The target is the protein component of ribonuclease P from Alphaproteobacteria, part of the enzyme that trims the 5′ ends of precursor tRNAs. Its binding site is a patch of β-strands bearing small and hydrophobic side chains, bordered by helices and loops rich in arginine and lysine.

The target sequence is: MRRRRIDTLKRRAEFLATRNGARWATPFFALEAIKRGPEATEGARFGFTVSKKVGGAVERNRIKRRLKEAVAQVQASAARAGFDYVLIARRPALDATFDALVAELAKAIGRVNTQKPGRQNRKPAAKGKAP

The starting design, a helical minibinder of 64 residues, is: SEDDEMDEQLYILKVYADMGMVNDAVETYLQVKKDMKSMKNKELWDEFLELEKKVKKLYIKSLQ

All structures and binding effects described here, however reasonable they seem, come from computation and have not been measured.

The binder's first helix lies across target strand residues Ala25, Glu32, Thr49 and Ile88, while its second helix meets the target loop containing Ser51, Lys52 and Lys53. Each candidate is made by substitution in the template, the best binder design so far, and is compared with it.

The first candidate carries Asp18Glu, in the first helix, where the aspartate only grazes target Arg23. It ranks about the same as the template, which is retained. The longer glutamate forms a salt bridge with Arg23, and binder Val15 gains contact with target Ile88, but an exposed ion pair may bring little net benefit.

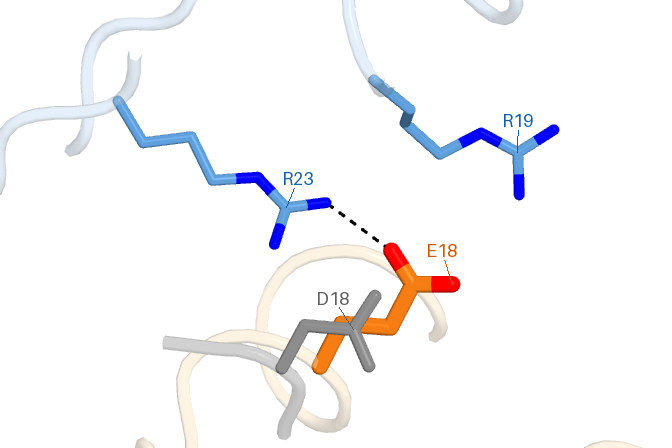
Asp18Glu beside target Arg19 and Arg23, with the old side chain in gray, the new one in orange and target residues in blue. Throughout, dashed lines are the polar contacts of just the one model drawn; the text counts only contacts that most of the models share.

Asp18Pro is next combined with Met21Ser and Asp35Asn. Binder Met21, in the loop after the first helix, rests on target Ala25, Ala30 and Arg90, while Asp35 pairs with target Lys52. The combination is computed to be highly unfavorable. No reliable binding mode emerges; a helix distorted by proline, lost packing and a lost charge could each contribute.

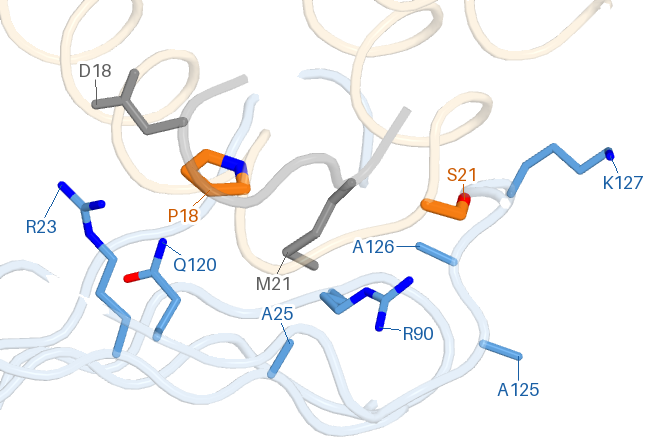
Met21Ser and Asp18Pro, overlaid on the template's pose, near target Arg23, Ala25 and Arg90.

Ser62Asp alters a third-helix residue that has no lasting contact with the target. The substitution is expected to hurt. The aspartate makes no stable contact either, so the interface does not explain the result.

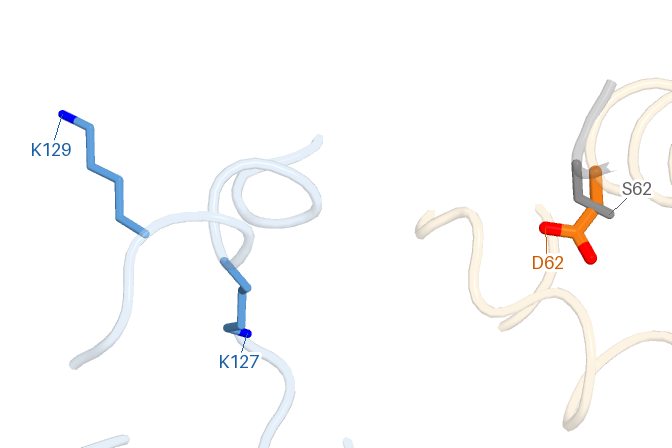
Ser62Asp with target Lys127 and Lys129.

Tyr16Phe removes the hydroxyl from a first-helix residue that lies against target Ile88 and hydrogen bonds to the backbone of Ala89. This is predicted to improve binding, and the candidate becomes the template. The phenylalanine contacts target Ile88 and Arg90, although binder Tyr11 loses its hydrogen bond to the backbone of target Phe15. Burying the hydroxyl may have cost more in desolvation than its hydrogen bond returned.

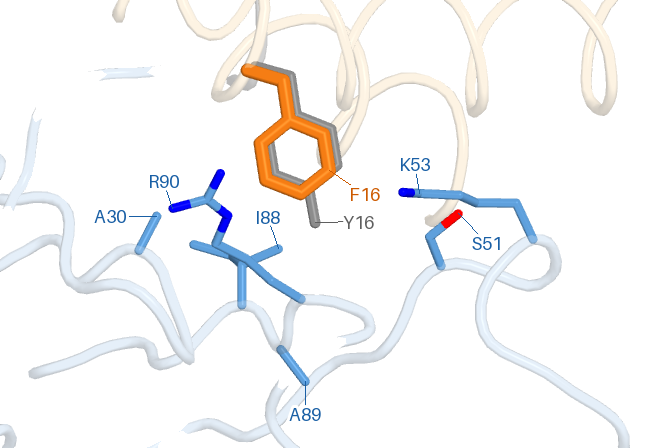
Tyr16Phe among target Ile88, Ala89 and Arg90.

Asp4Gln and Met19Ile lie at opposite ends of the first helix. Asp4 has no regular partner, whereas Met19 spans target Arg23, Trp24, Ala25 and Ala30. The candidate ranks far worse. Gln4 merely brushes target Arg12, Ile19 keeps only Arg23, and binder Met21 loses Ala30. The shorter, branched isoleucine probably lacks the necessary reach, though neither substitution is tested alone.

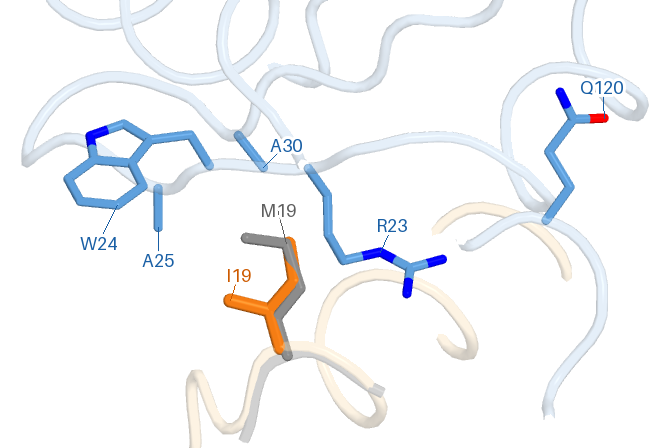
Met19Ile facing target Arg23, Trp24, Ala25 and Ala30.

Val22Leu enlarges a second-helix residue with no persistent target contact. Predicted binding is essentially unchanged, and the substitution is not kept. Leucine reaches target Lys129, and binder Glu27 gains a salt bridge with target Arg91. Lys129 lies in a probably mobile tail, where packing may be worth little.

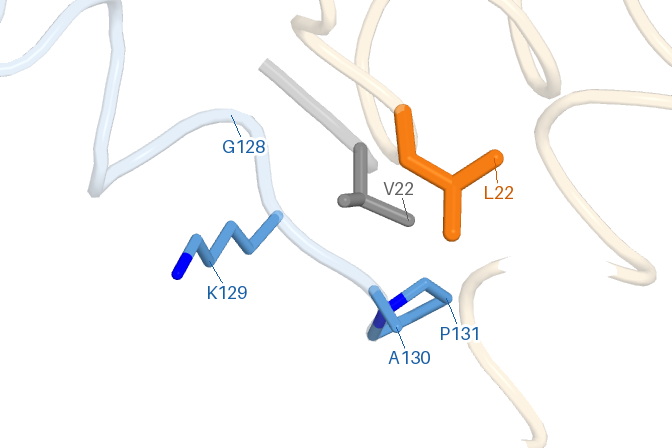
Val22Leu near target Gly128, Lys129 and Ala130.

Ile12Val shortens a side chain in the middle of the first helix that sits against target Thr49, Val50, Ser51 and Ile88. The result is expected to be a weaker binder. Valine loses Val50 while keeping the other contacts, suggesting that isoleucine's extra carbon helps fill this space.

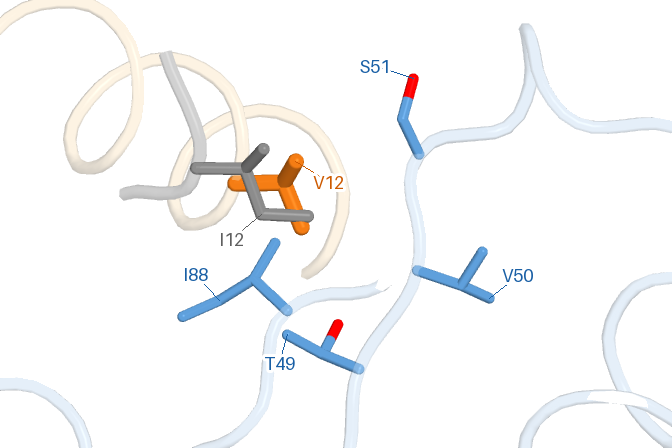
Ile12Val against target Thr49, Val50, Ser51 and Ile88.

Another candidate joins Asp18Tyr with Met21Lys. In the current template, Asp18 forms a salt bridge with target Arg23, and Met21 covers target Ala25, Ala30 and Arg90. Together the substitutions are predicted to impair binding severely, and the binder cannot be placed with confidence. Removing an acid and adding a base plausibly both disagree with so positive a surface.

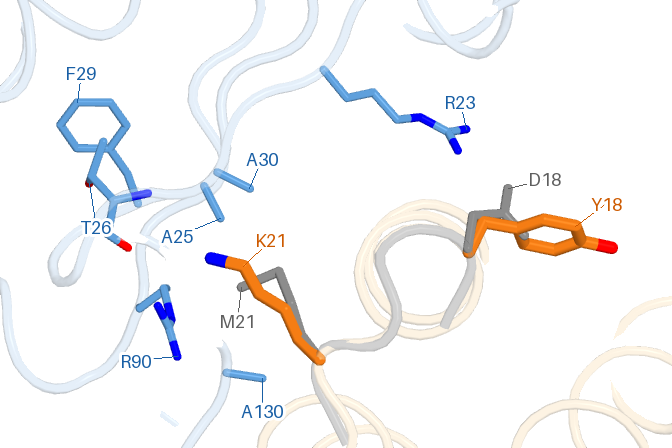
Met21Lys and Asp18Tyr, overlaid on the template's pose, with target Arg23, Ala25, Ala30 and Arg90.

Asp4Glu lengthens a residue still without a partner, while Phe16Tyr returns the hydroxyl to the ring resting on target Ile88 and Arg90. This pair ranks worse. Glu4 remains unengaged, and Tyr16 regains its hydrogen bond to target Ala89 while exchanging Arg90 for Lys53. Given the earlier single substitution at position 16, the tyrosine is the likelier cause.

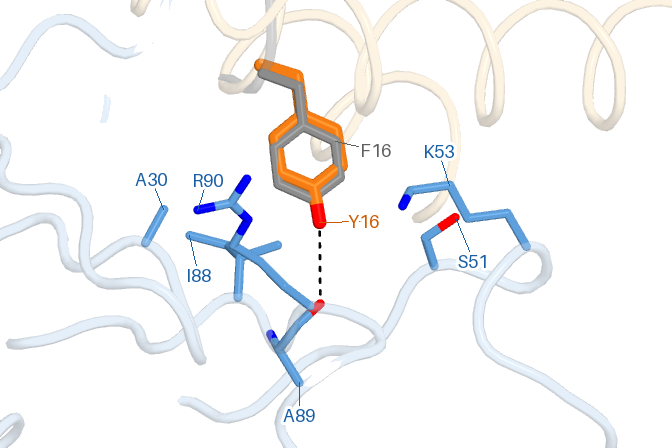
Phe16Tyr with target Lys53, Ile88, Ala89 and Arg90.

Met21Glu places an acid where the binder's loop meets target Ala25, Ala30 and Arg90. It is computed to be strongly unfavorable. The glutamate forms salt bridges with target Arg90 and Arg122, but the packing on the alanines disappears, as does the hydrogen bond from binder Thr28 to target Ser51. Complementary charge apparently cannot replace nonpolar contact here, consistent with the candidates bearing serine and lysine.

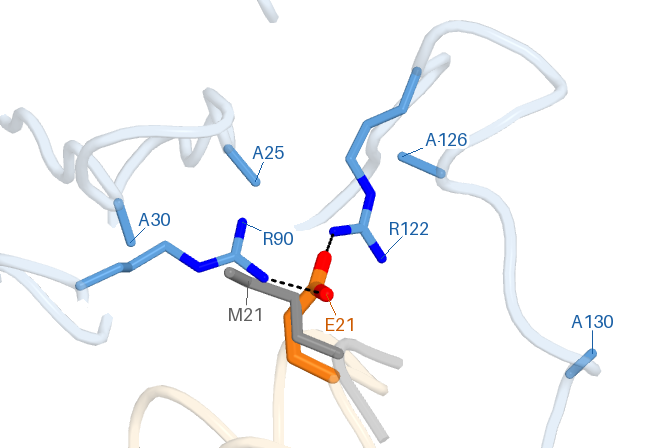
Met21Glu among target Ala25, Ala30, Arg90 and Arg122.

Asp7Glu is paired with Asn23Lys. Binder Asp7 lies against target Arg12 in a salt bridge, while Asn23, in the second helix, has no settled contact. The pair is expected to help, and both enter the template. Glu7 keeps the same interactions and Lys23 finds no partner; elsewhere, binder Asp24 gains packing against target Lys53, and binder Met21 loses target Ala30. Glutamate's longer reach or the greater helix propensity of both new residues may be responsible, but the contacts offer no clear explanation.

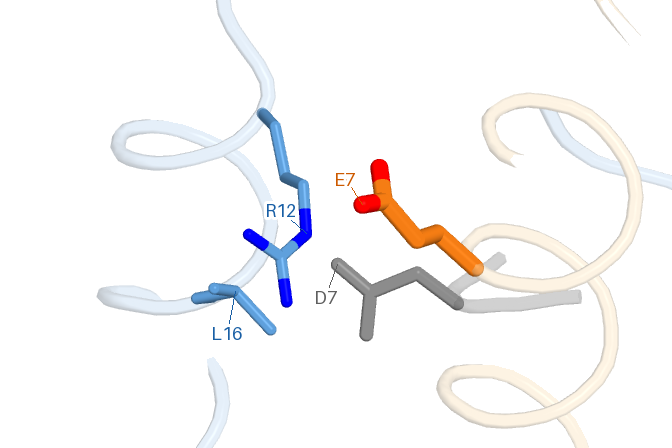
Asp7Glu beside target Arg12 and Leu16.

Gln9Asn and Met19Val shorten two first-helix side chains. Gln9 touches target Ser51 and Lys52 and hydrogen bonds to the backbone of Val50 and Lys52, while Met19 covers the patch around target Trp24. A weaker binder is expected. Asn9 bonds only to Ser51, Val19 touches only target Ala25, and the binder shifts, breaking the hydrogen bond from its Glu8 to target Thr49. Lost reach at either position could account for this.

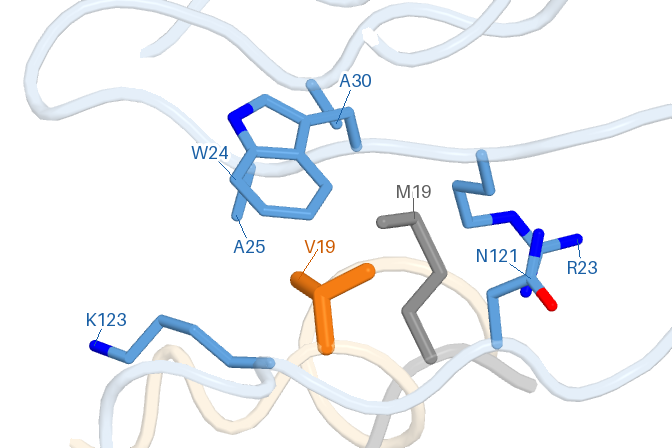
Met19Val facing target Arg23, Trp24, Ala25 and Ala30.

Gln9Glu, Glu27Trp and Asp35Tyr all face the same target loop, where Gln9 bonds to the backbone and Glu27 and Asp35 form salt bridges with target Lys53 and Lys52, respectively. The set is computed to be favorable and is carried forward. Glu9 hydrogen bonds to target Ser51 and the Lys52 backbone, Trp27 bonds to the Lys53 backbone, and Tyr35 leans on Lys53. The binder also shifts, so that its Asp4 pairs with target Arg12 and its Glu7 with target Arg19, while some contacts, including Glu8's hydrogen bond to target Thr49, are lost. The gain may reflect this whole rearrangement.

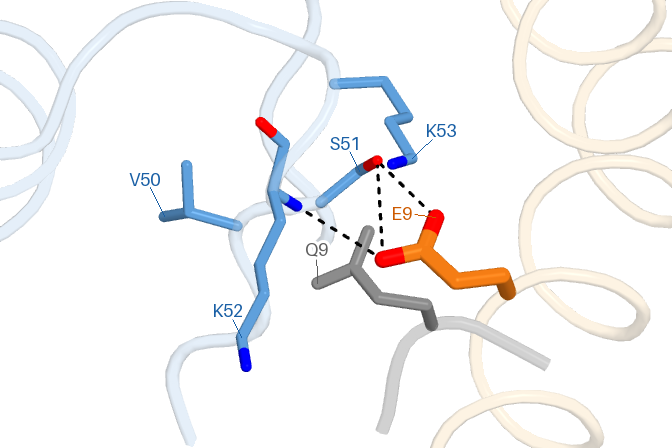
Gln9Glu at the target loop containing Ser51, Lys52 and Lys53.

Glu9Gln alone reverts the residue now bonded to target Ser51 and the Lys52 backbone. The candidate ranks far worse and yields no dependable pose. Because glutamine served in earlier templates, the need for glutamate appears specific to the arrangement with binder Trp27 and Tyr35.

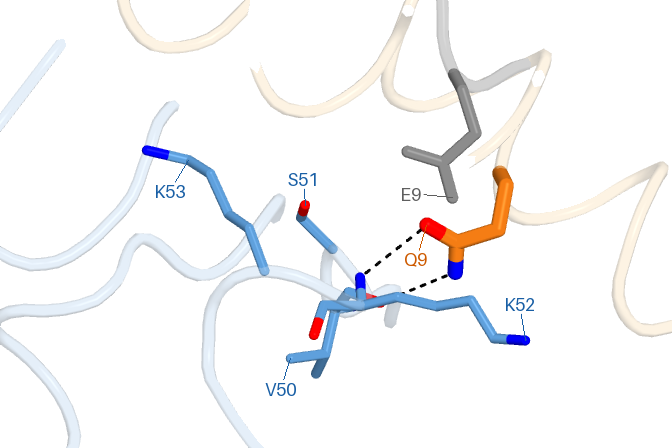
Glu9Gln with target Val50, Ser51, Lys52 and Lys53.

Glu8His replaces a first-helix acid that rests against target Thr49. It is expected to hurt substantially. Histidine still touches Thr49, but binder Asp4 loses its salt bridge with target Arg12, and binder Phe16 loses target Arg90. The missing charge or the bulkier ring may unsettle the seating of the helix.

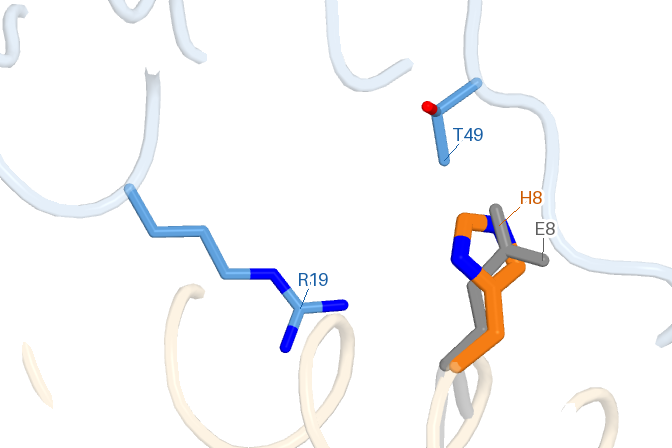
Glu8His near target Arg19 and Thr49.

Phe16Arg and Gln31Tyr change the ring lying on target Ile88 and Arg90 and a second-helix residue touching target Lys53. They are predicted to impair binding greatly. No trustworthy pose is available to interpret, but arginine would plausibly suit neither the nonpolar Ile88 nor the positive Arg90. The tyrosine's share is unknown.

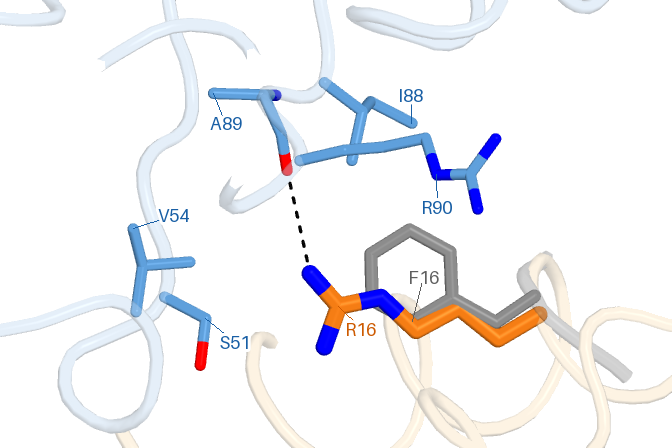
Phe16Arg among target Ile88, Ala89 and Arg90.

Glu9Gln is also examined with Trp27Asp, altering residues that hydrogen bond to target Ser51 and the backbone of Lys52 and Lys53. This candidate is expected to be a much weaker binder. Gln9 keeps the Lys52 bond but not the one to Ser51, and Asp27 touches Lys53 without a salt bridge. The pose shifts, separating binder Glu7 from target Arg19. An acid at position 27 apparently does not make up for the one removed at position 9.

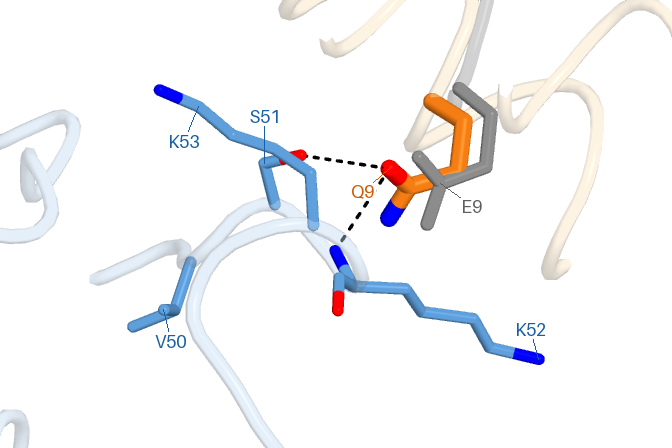
Glu9Gln in the candidate also carrying Trp27Asp, beside target Ser51, Lys52 and Lys53.

The best design overall carries Asp7Glu, Gln9Glu, Tyr16Phe, Asn23Lys, Glu27Trp and Asp35Tyr. It ranks far better than the starting design, and its interface is predicted with confidence.

Its sequence is: SEDDEMEEELYILKVFADMGMVKDAVWTYLQVKKYMKSMKNKELWDEFLELEKKVKKLYIKSLQ

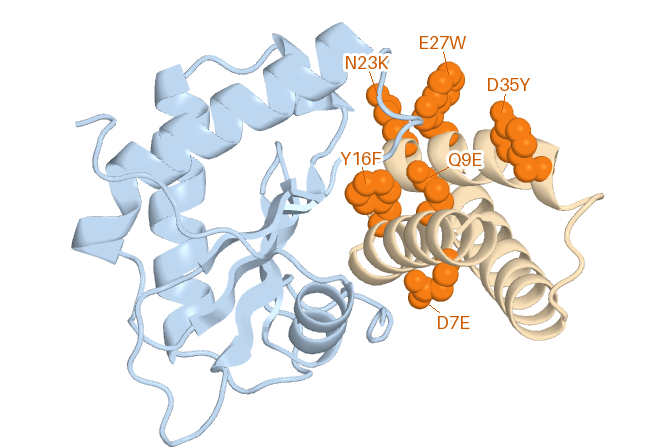
The final complex, with the target in pale blue, the binder in pale orange and side chains that differ from the start as orange spheres.

Against this target, the predictions favor a binder with a nonpolar center and an acidic border. The center needs full-sized hydrophobic side chains: Ile12 over target Thr49, Ser51 and Ile88, Phe16 against target Ile88 and Arg90, and the long, flexible Met19 and Met21 around target Ala25. At the border, binder Asp4, Glu7 and Asp18 pair with target Arg12, Arg19 and Arg23, and glutamate is preferred to histidine at position 8. The target loop from Ser51 to Lys53 is best met by binder Glu9 together with Trp27 and Tyr35, although the separate value of each aromatic residue is untested.

The predictions disfavor shortening Ile12, restoring the hydroxyl at position 16, putting a charge at position 21, and neutralizing Glu9 once the aromatic residues are present. Candidates with β-branched residues at position 19, arginine at 16, or proline or tyrosine at 18 also fare poorly, though always alongside other substitutions. Despite the target's positive charge, an added salt bridge is not necessarily expected to help, least of all when it displaces hydrophobic packing.